User: A lone tryptophan sits among the lysines and arginines of this site on small ribosomal subunit protein uS17, from Gammaproteobacteria. How does my antibody Fv meet that surface?

Target: MSESEKKIRTVTGRVVSAKGEKSVTVSVERLVPHALYGKITRKTTKVRAHDEQGDASEGDLVVLTPSRPMSKSKSWQVLKVVEKAPV

Starting Fv: VH: EVQLLESGGGVVQPGGSLRLSCAASGFSFILYEMNWVRQAPGRGLEWVSAIGPDPDVTYYADSVKGRFTISRDNSKNTLYLQMNSLRAEDTAVYYCAKETPLEFGGYFYSLIDYWGQGTLVTVSS VL: DIVMTQSPLSLPVTPGEPASISCRSSQSLLDSNGYNLLDWYLQKPGQSPQLLIYLASNRFSGVPDRFSGSGSGTDFTLKISRVEAEDVGVYYCMQNLEMPLTFGQGTRLEIK

Predicted complex (target, then binder):
Amino acid sequence: MSESEKKIRTVTGRVVSAKGEKSVTVSVERLVPHALYGKITRKTTKVRAHDEQGDASEGDLVVLTPSRPMSKSKSWQVLKVVEKAPV
Amino acid sequence: EVQLLESGGGVVQPGGSLRLSCAASGFSFILYEMNWVRQAPGRGLEWVSAIGPDPDVTYYADSVKGRFTISRDNSKNTLYLQMNSLRAEDTAVYYCAKETPLEFGGYFYSLIDYWGQGTLVTVSS
Amino acid sequence: DIVMTQSPLSLPVTPGEPASISCRSSQSLLDSNGYNLLDWYLQKPGQSPQLLIYLASNRFSGVPDRFSGSGSGTDFTLKISRVEAEDVGVYYCMQNLEMPLTFGQGTRLEIK
């Protein structure tokens, strides 16, 4: 019997600000249906994310995960820094 | 415009190896999870493997675990599938597919929204 | 693994007739947020698959409104209200709840 593997939902984006204590602002791109007509549009938005380890700096590429399973998409945490900003 | 172009398919004998490539353009490749999906001739679709924006995060179908290795080179915008110990049942068209985040109802999901044209792998004695 | 079962596997239709395709999953596809992680794809002859319906009932960009999806839990339906010649191809349902991602066997829609 094959075991299934739970998929962790994440988004990836660039840190645009790391000025807060253990808090970063990340620019993410995603598809969003239009509220009235349901048409898919591509949007880039800034989300706040908790950076418990303090590893993320401005310009870094980070993977974000929702802080709580039932929360709306406004509560994020940094899961991993996957690329440091170029020097 | 998004483009995905698979290559590296061909005819090999059982037990042989091939490396597939998928050249990506028209989007910021490093941001997206990528998938390989295959389709045996005259048959349905079968998911094969996925790799996250973090190249260390990989997933495999049981039928290919230990034989196939997915990888990516984000500096070249290229996805790879190294296929070893090939078997007749691996004969298929192999598609590269892009997975894109979707915000819906205030939650994040994902869609496989673009597929390449495919590359044929034939494993024949 | 979540097994996806489609019916019928072959669906001959006359242009202008409605069509209905069933997809059943071995486990509920309803997530903790109340959404069903079931997508529908069309593969036209000689082409790659293209996304039609996401999250059970939502049309993807550019998909005509004659296509609709419905269902919840383990039972899902794709309907085409008036089949056109360009709708010919193989339709697949796919679950995106758990890895591995799994597809139905496909439903081949043909003009008779």
């Amino acid at each position: 019997m094959s075991e299934s593997e739970k998929k962790i939902r994440t988004v990836t984006g660039r840190v645009v600000s790391a000025k807060g204590e253990k808090s970063v602002t990340v620019s993410v791109e995603r598809l969003v249906p239009h509220a009235l007509y349901g048409k898919i549009t591509r949007k880039t938005t800034k989300v706040r994310a908790h950076d418990e380890q303090g590893d993320a700096s401005e310009g870094d590429l980070v993977v974000l995960t929702p802080s709580r399973p039932m929360s709306k998409s406004k509560s994020w945490q940094v899961l991993k820094v996957v690329e440091k900003a170029p020097v | 415009e998004v483009q995905l172009l698979e290559s590296g398919g061909g005819v090999v004998q059982p037990g042989g190896s091939l490396r597939l490539s998928c050249a990506a353009s028209g989007f910021s490749f490093i941001l997206y999870e990528m998938n390989w999906v295959r389709q045996a001739p005259g048959r349905g679709l079968e998911w094969v493997s996925a790799i996250g924006p973090d190249p260390d995060v990989t997933y495999y179908a049981d039928s290919v675990k230990g034989r196939f290795t997915i990888s990516r080179d984000n500096s070249k915008n290229t996805l790879y599938l190294q296929m070893n110990s090939l078997r007749a049942e691996d004969t298929a068209v192999y598609y590269c597919a892009k997975e894109t985040p979707l915000e819906f109802g205030g939650y994040f999901y994902s869609l496989i929204d673009y597929w390449g044209q495919g590359t044929l792998v034939t494993v024949s004695s | 693994d979540i097994v996806m079962t489609q019916s019928p596997l072959s669906l001959p239709v006359t242009p202008g007739e409605p069509a209905s395709i069933s997809c059943r999953s071995s486990q509920s596809l309803l997530d903790s947020n109340g959404y069903n992680l079931l997508d529908w794809y069309l593969q036209k002859p000689g082409q790659s698959p293209q996304l039609l319906i996401y999250l059970a009932s939502n049309r993807f960009s550019g998909v005509p409104d004659r296509f609709s999806g419905s269902g919840s839990g383990t039972d899902f339906t794709l309907k085409i209200s008036r089949v056109e010649a360009e709708d010919v191809g193989v339709y697949y349902c796919m679950q995106n709840l758990e890895m591995p991602l799994t597809f139905g066997q496909g439903t081949r829609l043909e003009i008779k």

Reply: With each chain numbered sequentially, that residue is target Trp76, and heavy-chain Phe108 in CDR-H3 rests against it. The same loop makes backbone hydrogen bonds to target Leu31, while light-chain CDR-L3 lies along the target's N-terminal segment. All structures and outcomes here are computed, and no experiment backs these judgments of interface quality.

User: What happens with heavy-chain Leu111 to Phe, light-chain Tyr54 to Arg and light-chain Ser61 to Asp?

Reply: Heavy-chain Leu111 grazes target Leu31. Light-chain Tyr54, in the framework, leans on target Ile40, which Ser61 in CDR-L2 just reaches. The predicted effect is strongly negative, and no reliable pose emerges. Putting charges beside a hydrophobic isoleucine may be costly, though the three mutations cannot be separated.

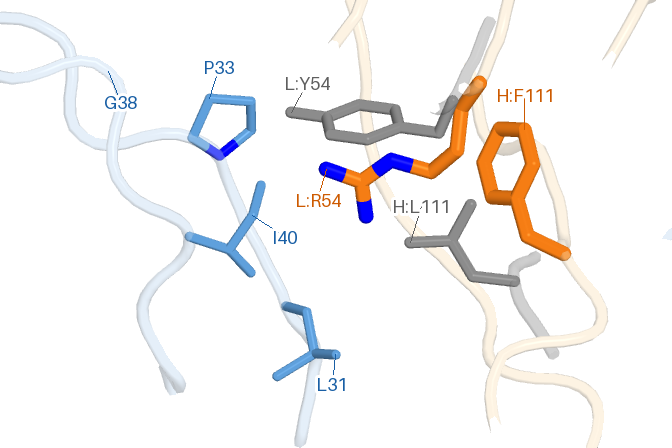
Light-chain Tyr54 to Arg and heavy-chain Leu111 to Phe, with old side chains gray, new ones orange and target residues, including Leu31 and Ile40, blue. Here and below, any dashes link polar atoms that lie close in one sampled model; some don't hold up in repeat predictions, and the text doesn't count them.

User: And light-chain Met99 to His?

Reply: This CDR-L3 methionine touches target Glu5 and Lys7 and shares a backbone hydrogen bond with Glu5. The predicted effect is positive, so this mutant becomes the baseline. Histidine keeps the backbone bond and the Lys7 contact, while heavy-chain Ser110 and the backbone of light-chain Leu97 gain hydrogen bonds to that lysine. It probably helps the target's N-terminal segment settle against the antibody.

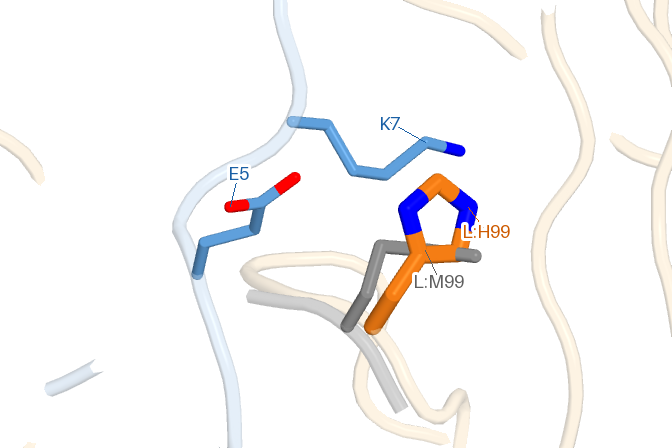
Light-chain Met99 to His beside target Glu5 and Lys7.

User: What about heavy-chain Leu102 to Gln and Tyr109 to Phe?

Reply: Both are in CDR-H3, where Leu102 lies against target Leu31 and Tyr109 brushes target Arg9. Together they have a large negative predicted effect. The glutamine only skims target Arg30, although the phenylalanine sits against Arg9. Losing the contact between the two leucines is a plausible cause.

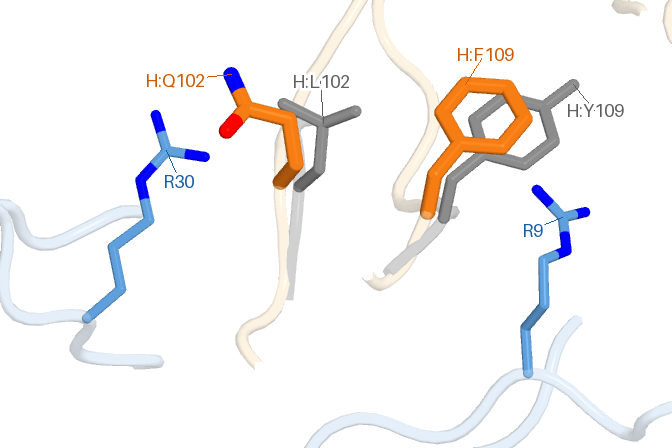
Heavy-chain Leu102 to Gln and Tyr109 to Phe near target Arg9 and Arg30, with the old binder laid onto the new pose.

User: How about heavy-chain Phe104 to Gly and Gly105 to Pro, with light-chain Asn96 to His?

Reply: Phe104 covers target Pro33, Gly105 grazes target Lys72, and Asn96 hydrogen-bonds to target Lys7. The predicted effect is sharply negative. Neither new heavy-chain residue holds a contact, and the histidine makes a backbone hydrogen bond to target Arg9 instead. The lost ring, a constrained loop or a looser hold on Lys7 could each contribute.

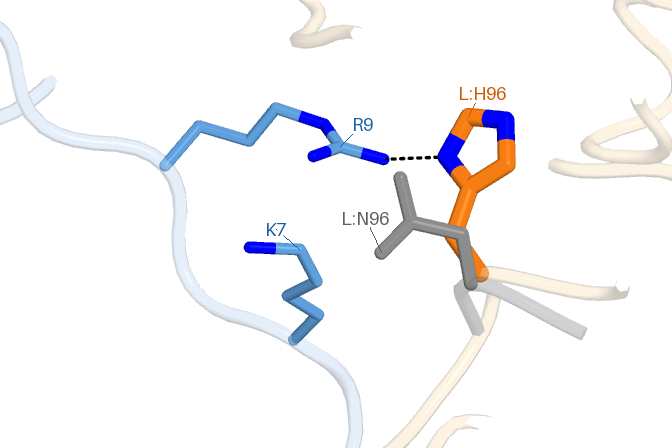
Light-chain Asn96 to His with target Lys7 and Arg9.

User: Suppose we take heavy-chain Leu102 to Val and Tyr109 to Thr, plus light-chain Phe60 to Pro?

Reply: The old residues meet target Leu31, Arg9 (faintly) and Ile40, respectively. This mutant's predicted effect is strongly negative. All three contacts survive, though heavy-chain Pro101 leaves target Arg30, so the contacts explain little of the drop.

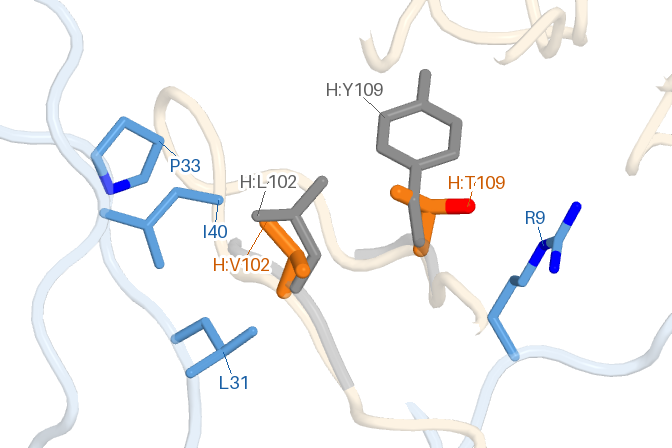
Heavy-chain Leu102 to Val and Tyr109 to Thr among target Arg9, Leu31, Pro33 and Ile40.

User: What does heavy-chain Leu31 to Asp do?

Reply: This CDR-H1 leucine rests on target Thr12. Changing it alone has a large negative predicted effect, leaving no dependable pose. Aspartate likely removes nonpolar cover from the strand while bringing a like charge near target Glu29.

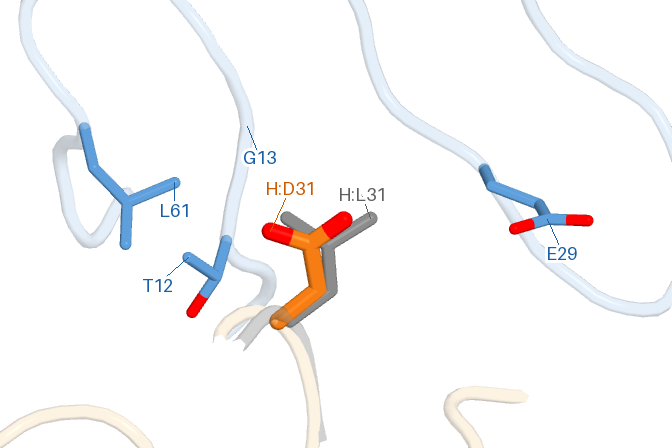
Heavy-chain Leu31 to Asp near target Thr12, Glu29 and Leu61.

User: And light-chain Tyr54 to Val with Ser61 to Trp?

Reply: Both touch target Ile40, the serine only lightly. The predicted effect is negative. Valine makes no lasting contact, while tryptophan reaches target Thr41 and heavy-chain Leu102 picks up Ile40. The new packing apparently fails to replace what the tyrosine ring provides.

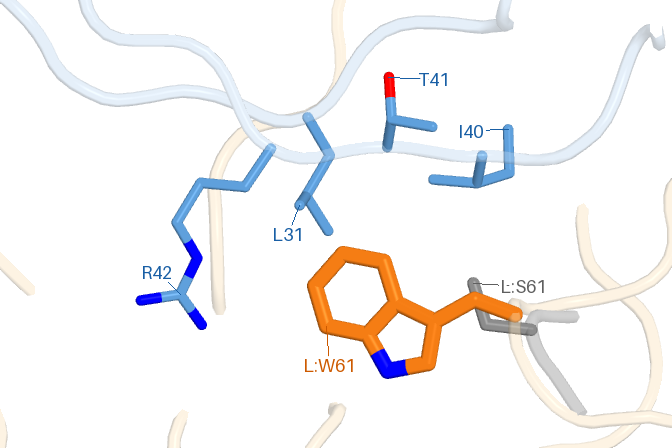
Light-chain Ser61 to Trp beside target Ile40, Thr41 and Arg42.

User: What of heavy-chain Asp56 to Pro, with light-chain Leu37 to Thr and Asn96 to Lys?

Reply: Asp56 in CDR-H2 forms a salt bridge with target Lys80, Leu37 in CDR-L1 skims target Arg9, and Asn96 bonds to target Lys7. The predicted effect is heavily negative, and the pose is uncertain. Removing an acid beside one target lysine and adding a positive charge beside another probably both hurt.

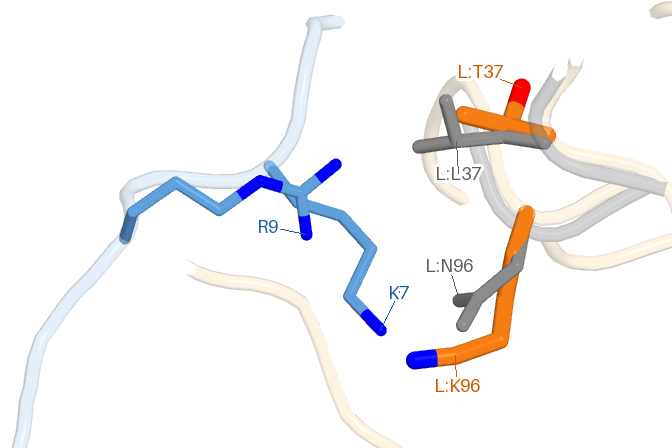
Light-chain Asn96 to Lys and Leu37 to Thr near target Lys7 and Arg9, with the mutant laid onto the earlier design's pose.

User: How does heavy-chain Asp54 to Tyr fare with light-chain Ser61 to Met?

Reply: Asp54 lies against target Lys80 and Val82 and pairs with the lysine's charge, while Ser61 brushes target Ile40. The predicted effect is negative by a wide margin. Tyrosine keeps the packing but loses the salt bridge, and methionine settles on Ile40. That suggests the charge matters more than bulk here.

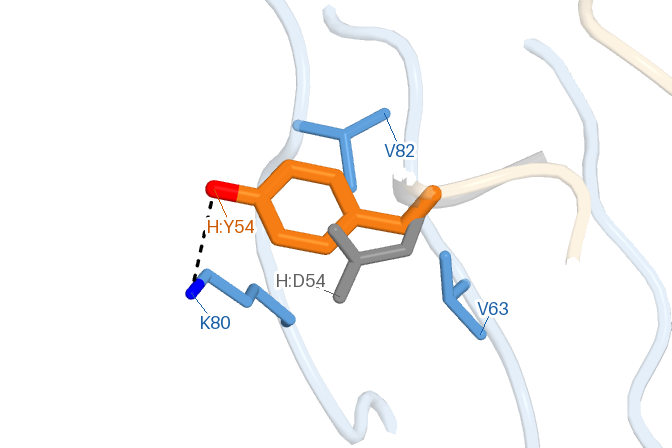
Heavy-chain Asp54 to Tyr with target Val63, Lys80 and Val82.

User: What about light-chain Ser32 to Phe?

Reply: This CDR-L1 serine touches target Met70. The predicted effect is roughly neutral, and the baseline stays. Phenylalanine finds no stable partner, so that contact seems dispensable.

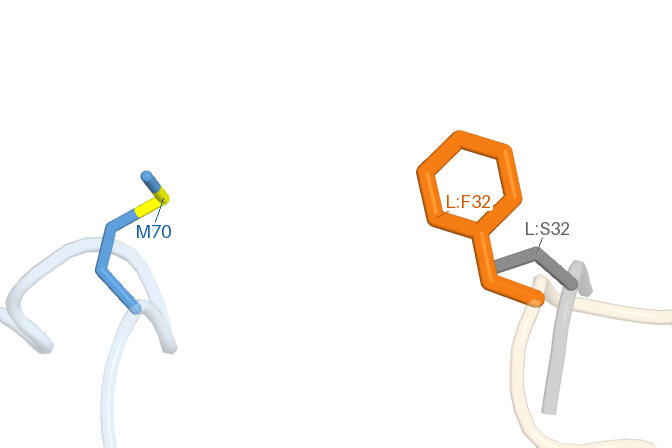
Light-chain Ser32 to Phe near target Met70.

User: And heavy-chain Glu99 to Arg, with light-chain Leu37 to Phe and Ser61 to Arg?

Reply: Glu99 in CDR-H3 forms a salt bridge with target Lys7, and the other two graze target Arg9 and Ile40, respectively. A strongly negative predicted effect follows. The pose shifts: heavy-chain Arg99 meets target Ile8, light-chain Arg61 lies on Ile40, and light-chain Phe37 holds no contact. Target Lys7 loses the bridge and its hydrogen bonds to heavy-chain Ser110 and light-chain Asn96 and Leu97, probably because the reversed charge repels it.

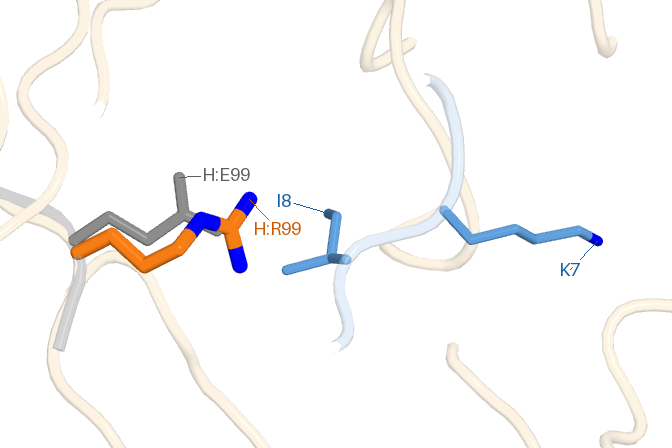
Heavy-chain Glu99 to Arg beside target Lys7 and Ile8.

User: What comes of heavy-chain Ser28 to Asn and Gly105 to Leu?

Reply: Ser28 in CDR-H1 has no consistent contact, and Gly105 just reaches target Lys72. Here the predicted effect is positive, and both mutations join light-chain His99 in the baseline. Asn28 still has no partner, but Leu105 makes a backbone hydrogen bond to Lys72. Leucine may steady the loop in a suitable shape, though neither mutation appears alone.

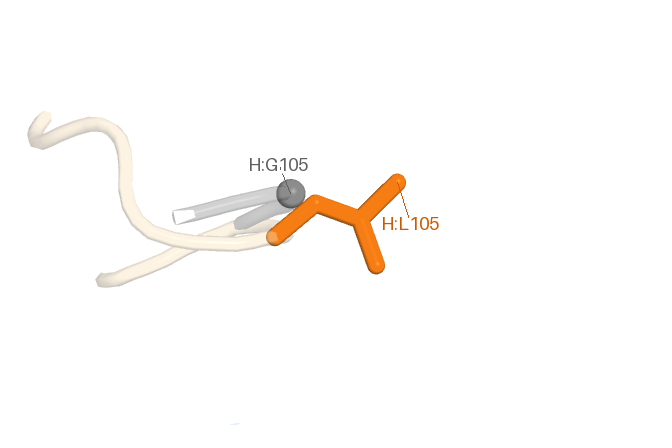
Heavy-chain Gly105 to Leu, with no target residue close enough to be drawn.

User: How about heavy-chain Pro53 to His and Tyr109 to Gln?

Reply: Pro53 in CDR-H2 sits on target Thr12, and Tyr109 has no regular contact in this baseline. The predicted effect is large and negative. Histidine spreads over target Thr10, Val11 and Thr12, hydrogen-bonding to Thr12, and glutamine bonds to target Arg9. However, CDR-H3 loses backbone bonds to target Lys72 and Ser73, so the local gains may come at that loop's expense.

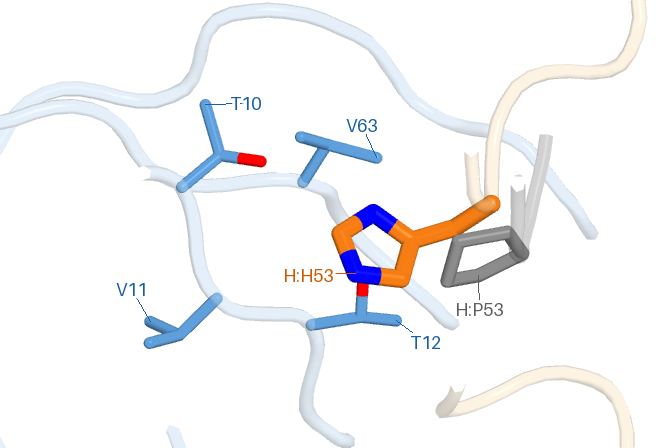
Heavy-chain Pro53 to His with target Thr10, Val11, Thr12 and Val63.

User: And heavy-chain Leu31 to Lys and Asp54 to Gly, with light-chain Ser61 to Gly?

Reply: The leucine now touches target Thr12 and Glu29, the aspartate pairs with target Lys80, and the serine hydrogen-bonds to the backbone of target Ile40. Their replacement has a strongly negative predicted effect. The new lysine keeps only Thr12, and the glycines hardly reach the target. The lost salt bridge and hydrogen bond are likely contributors.

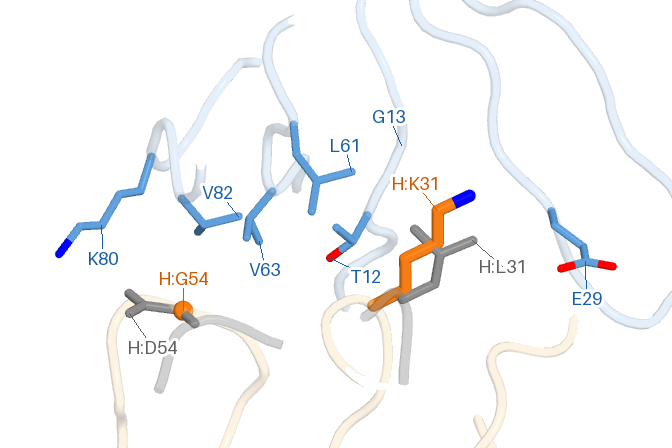
Heavy-chain Leu31 to Lys and Asp54 to Gly near target Thr12, Glu29, Lys80 and Val82.

User: What happens with heavy-chain Ile30 to Val and Phe108 to Tyr, plus light-chain Glu98 to Asp?

Reply: Ile30 touches target Leu61, and Phe108 sits among target Val11, Arg30, Ser73 and Trp76. Glu98 contacts target Ser4 and Glu5, hydrogen-bonding to the serine. The predicted effect is positive, making this mutant the baseline. Valine keeps Leu61, tyrosine keeps Arg30 and Trp76, and aspartate adds target Lys6 to the glutamate's contacts. Light-chain Asn96 also gains a backbone hydrogen bond to target Arg9. The shorter acid may draw CDR-L3 closer, but no single mutation can take the credit.

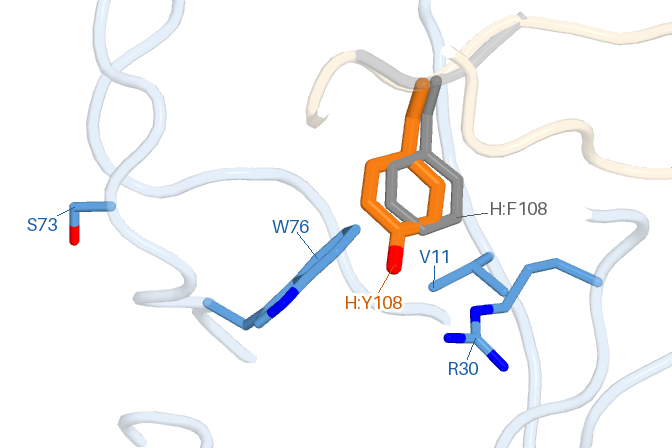
Heavy-chain Phe108 to Tyr among target Val11, Arg30, Ser73 and Trp76.

User: Which design is best overall?

Reply: That baseline, whose predicted interface is far better than the starting one and is modelled with confidence. It carries heavy-chain Asn28, Val30, Leu105 and Tyr108, with light-chain Asp98 and His99.

Final Fv: VH: EVQLLESGGGVVQPGGSLRLSCAASGFNFVLYEMNWVRQAPGRGLEWVSAIGPDPDVTYYADSVKGRFTISRDNSKNTLYLQMNSLRAEDTAVYYCAKETPLEFLGYYYSLIDYWGQGTLVTVSS VL: DIVMTQSPLSLPVTPGEPASISCRSSQSLLDSNGYNLLDWYLQKPGQSPQLLIYLASNRFSGVPDRFSGSGSGTDFTLKISRVEAEDVGVYYCMQNLDHPLTFGQGTRLEIK

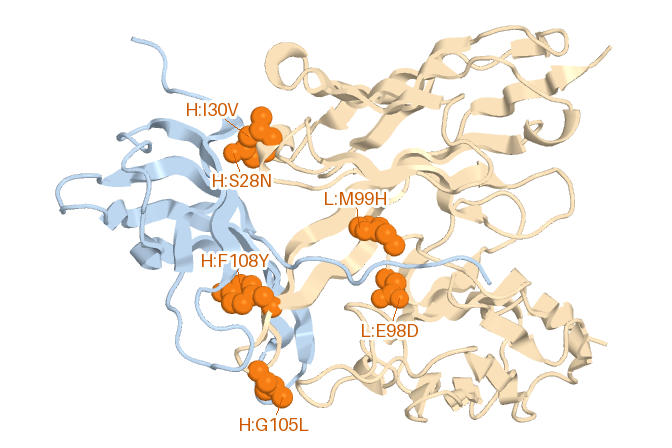
The whole final complex, with the target pale blue, the binder pale orange and side chains that differ from the start as orange spheres.

User: So what does this target want from a binder?

Reply: The predictions favor acids facing its basic residues: heavy-chain Asp54 and Asp56 at target Lys80, heavy-chain Glu99 at target Lys7, and heavy-chain Glu103 at target Arg30. Along the target's N-terminal segment they favor polar side chains and backbone pairing from light-chain Asn96, Asp98 and His99, of which only the histidine's benefit is isolated.

Elsewhere they favor nonpolar or aromatic cover: heavy-chain Leu31 on target Thr12, heavy-chain Leu102 on target Leu31, heavy-chain rings at 104 and 108 against target Pro33 and Trp76, and light-chain Tyr54 and Phe60 on target Ile40.

They argue against aspartate at heavy-chain 31 and, on the evidence of combined mutations, against removing the lysine-facing acids, placing positive charge near target Lys7 or trimming the nonpolar cover. Extra local contacts are not expected to help if CDR-H3 gives up its backbone bonds in exchange.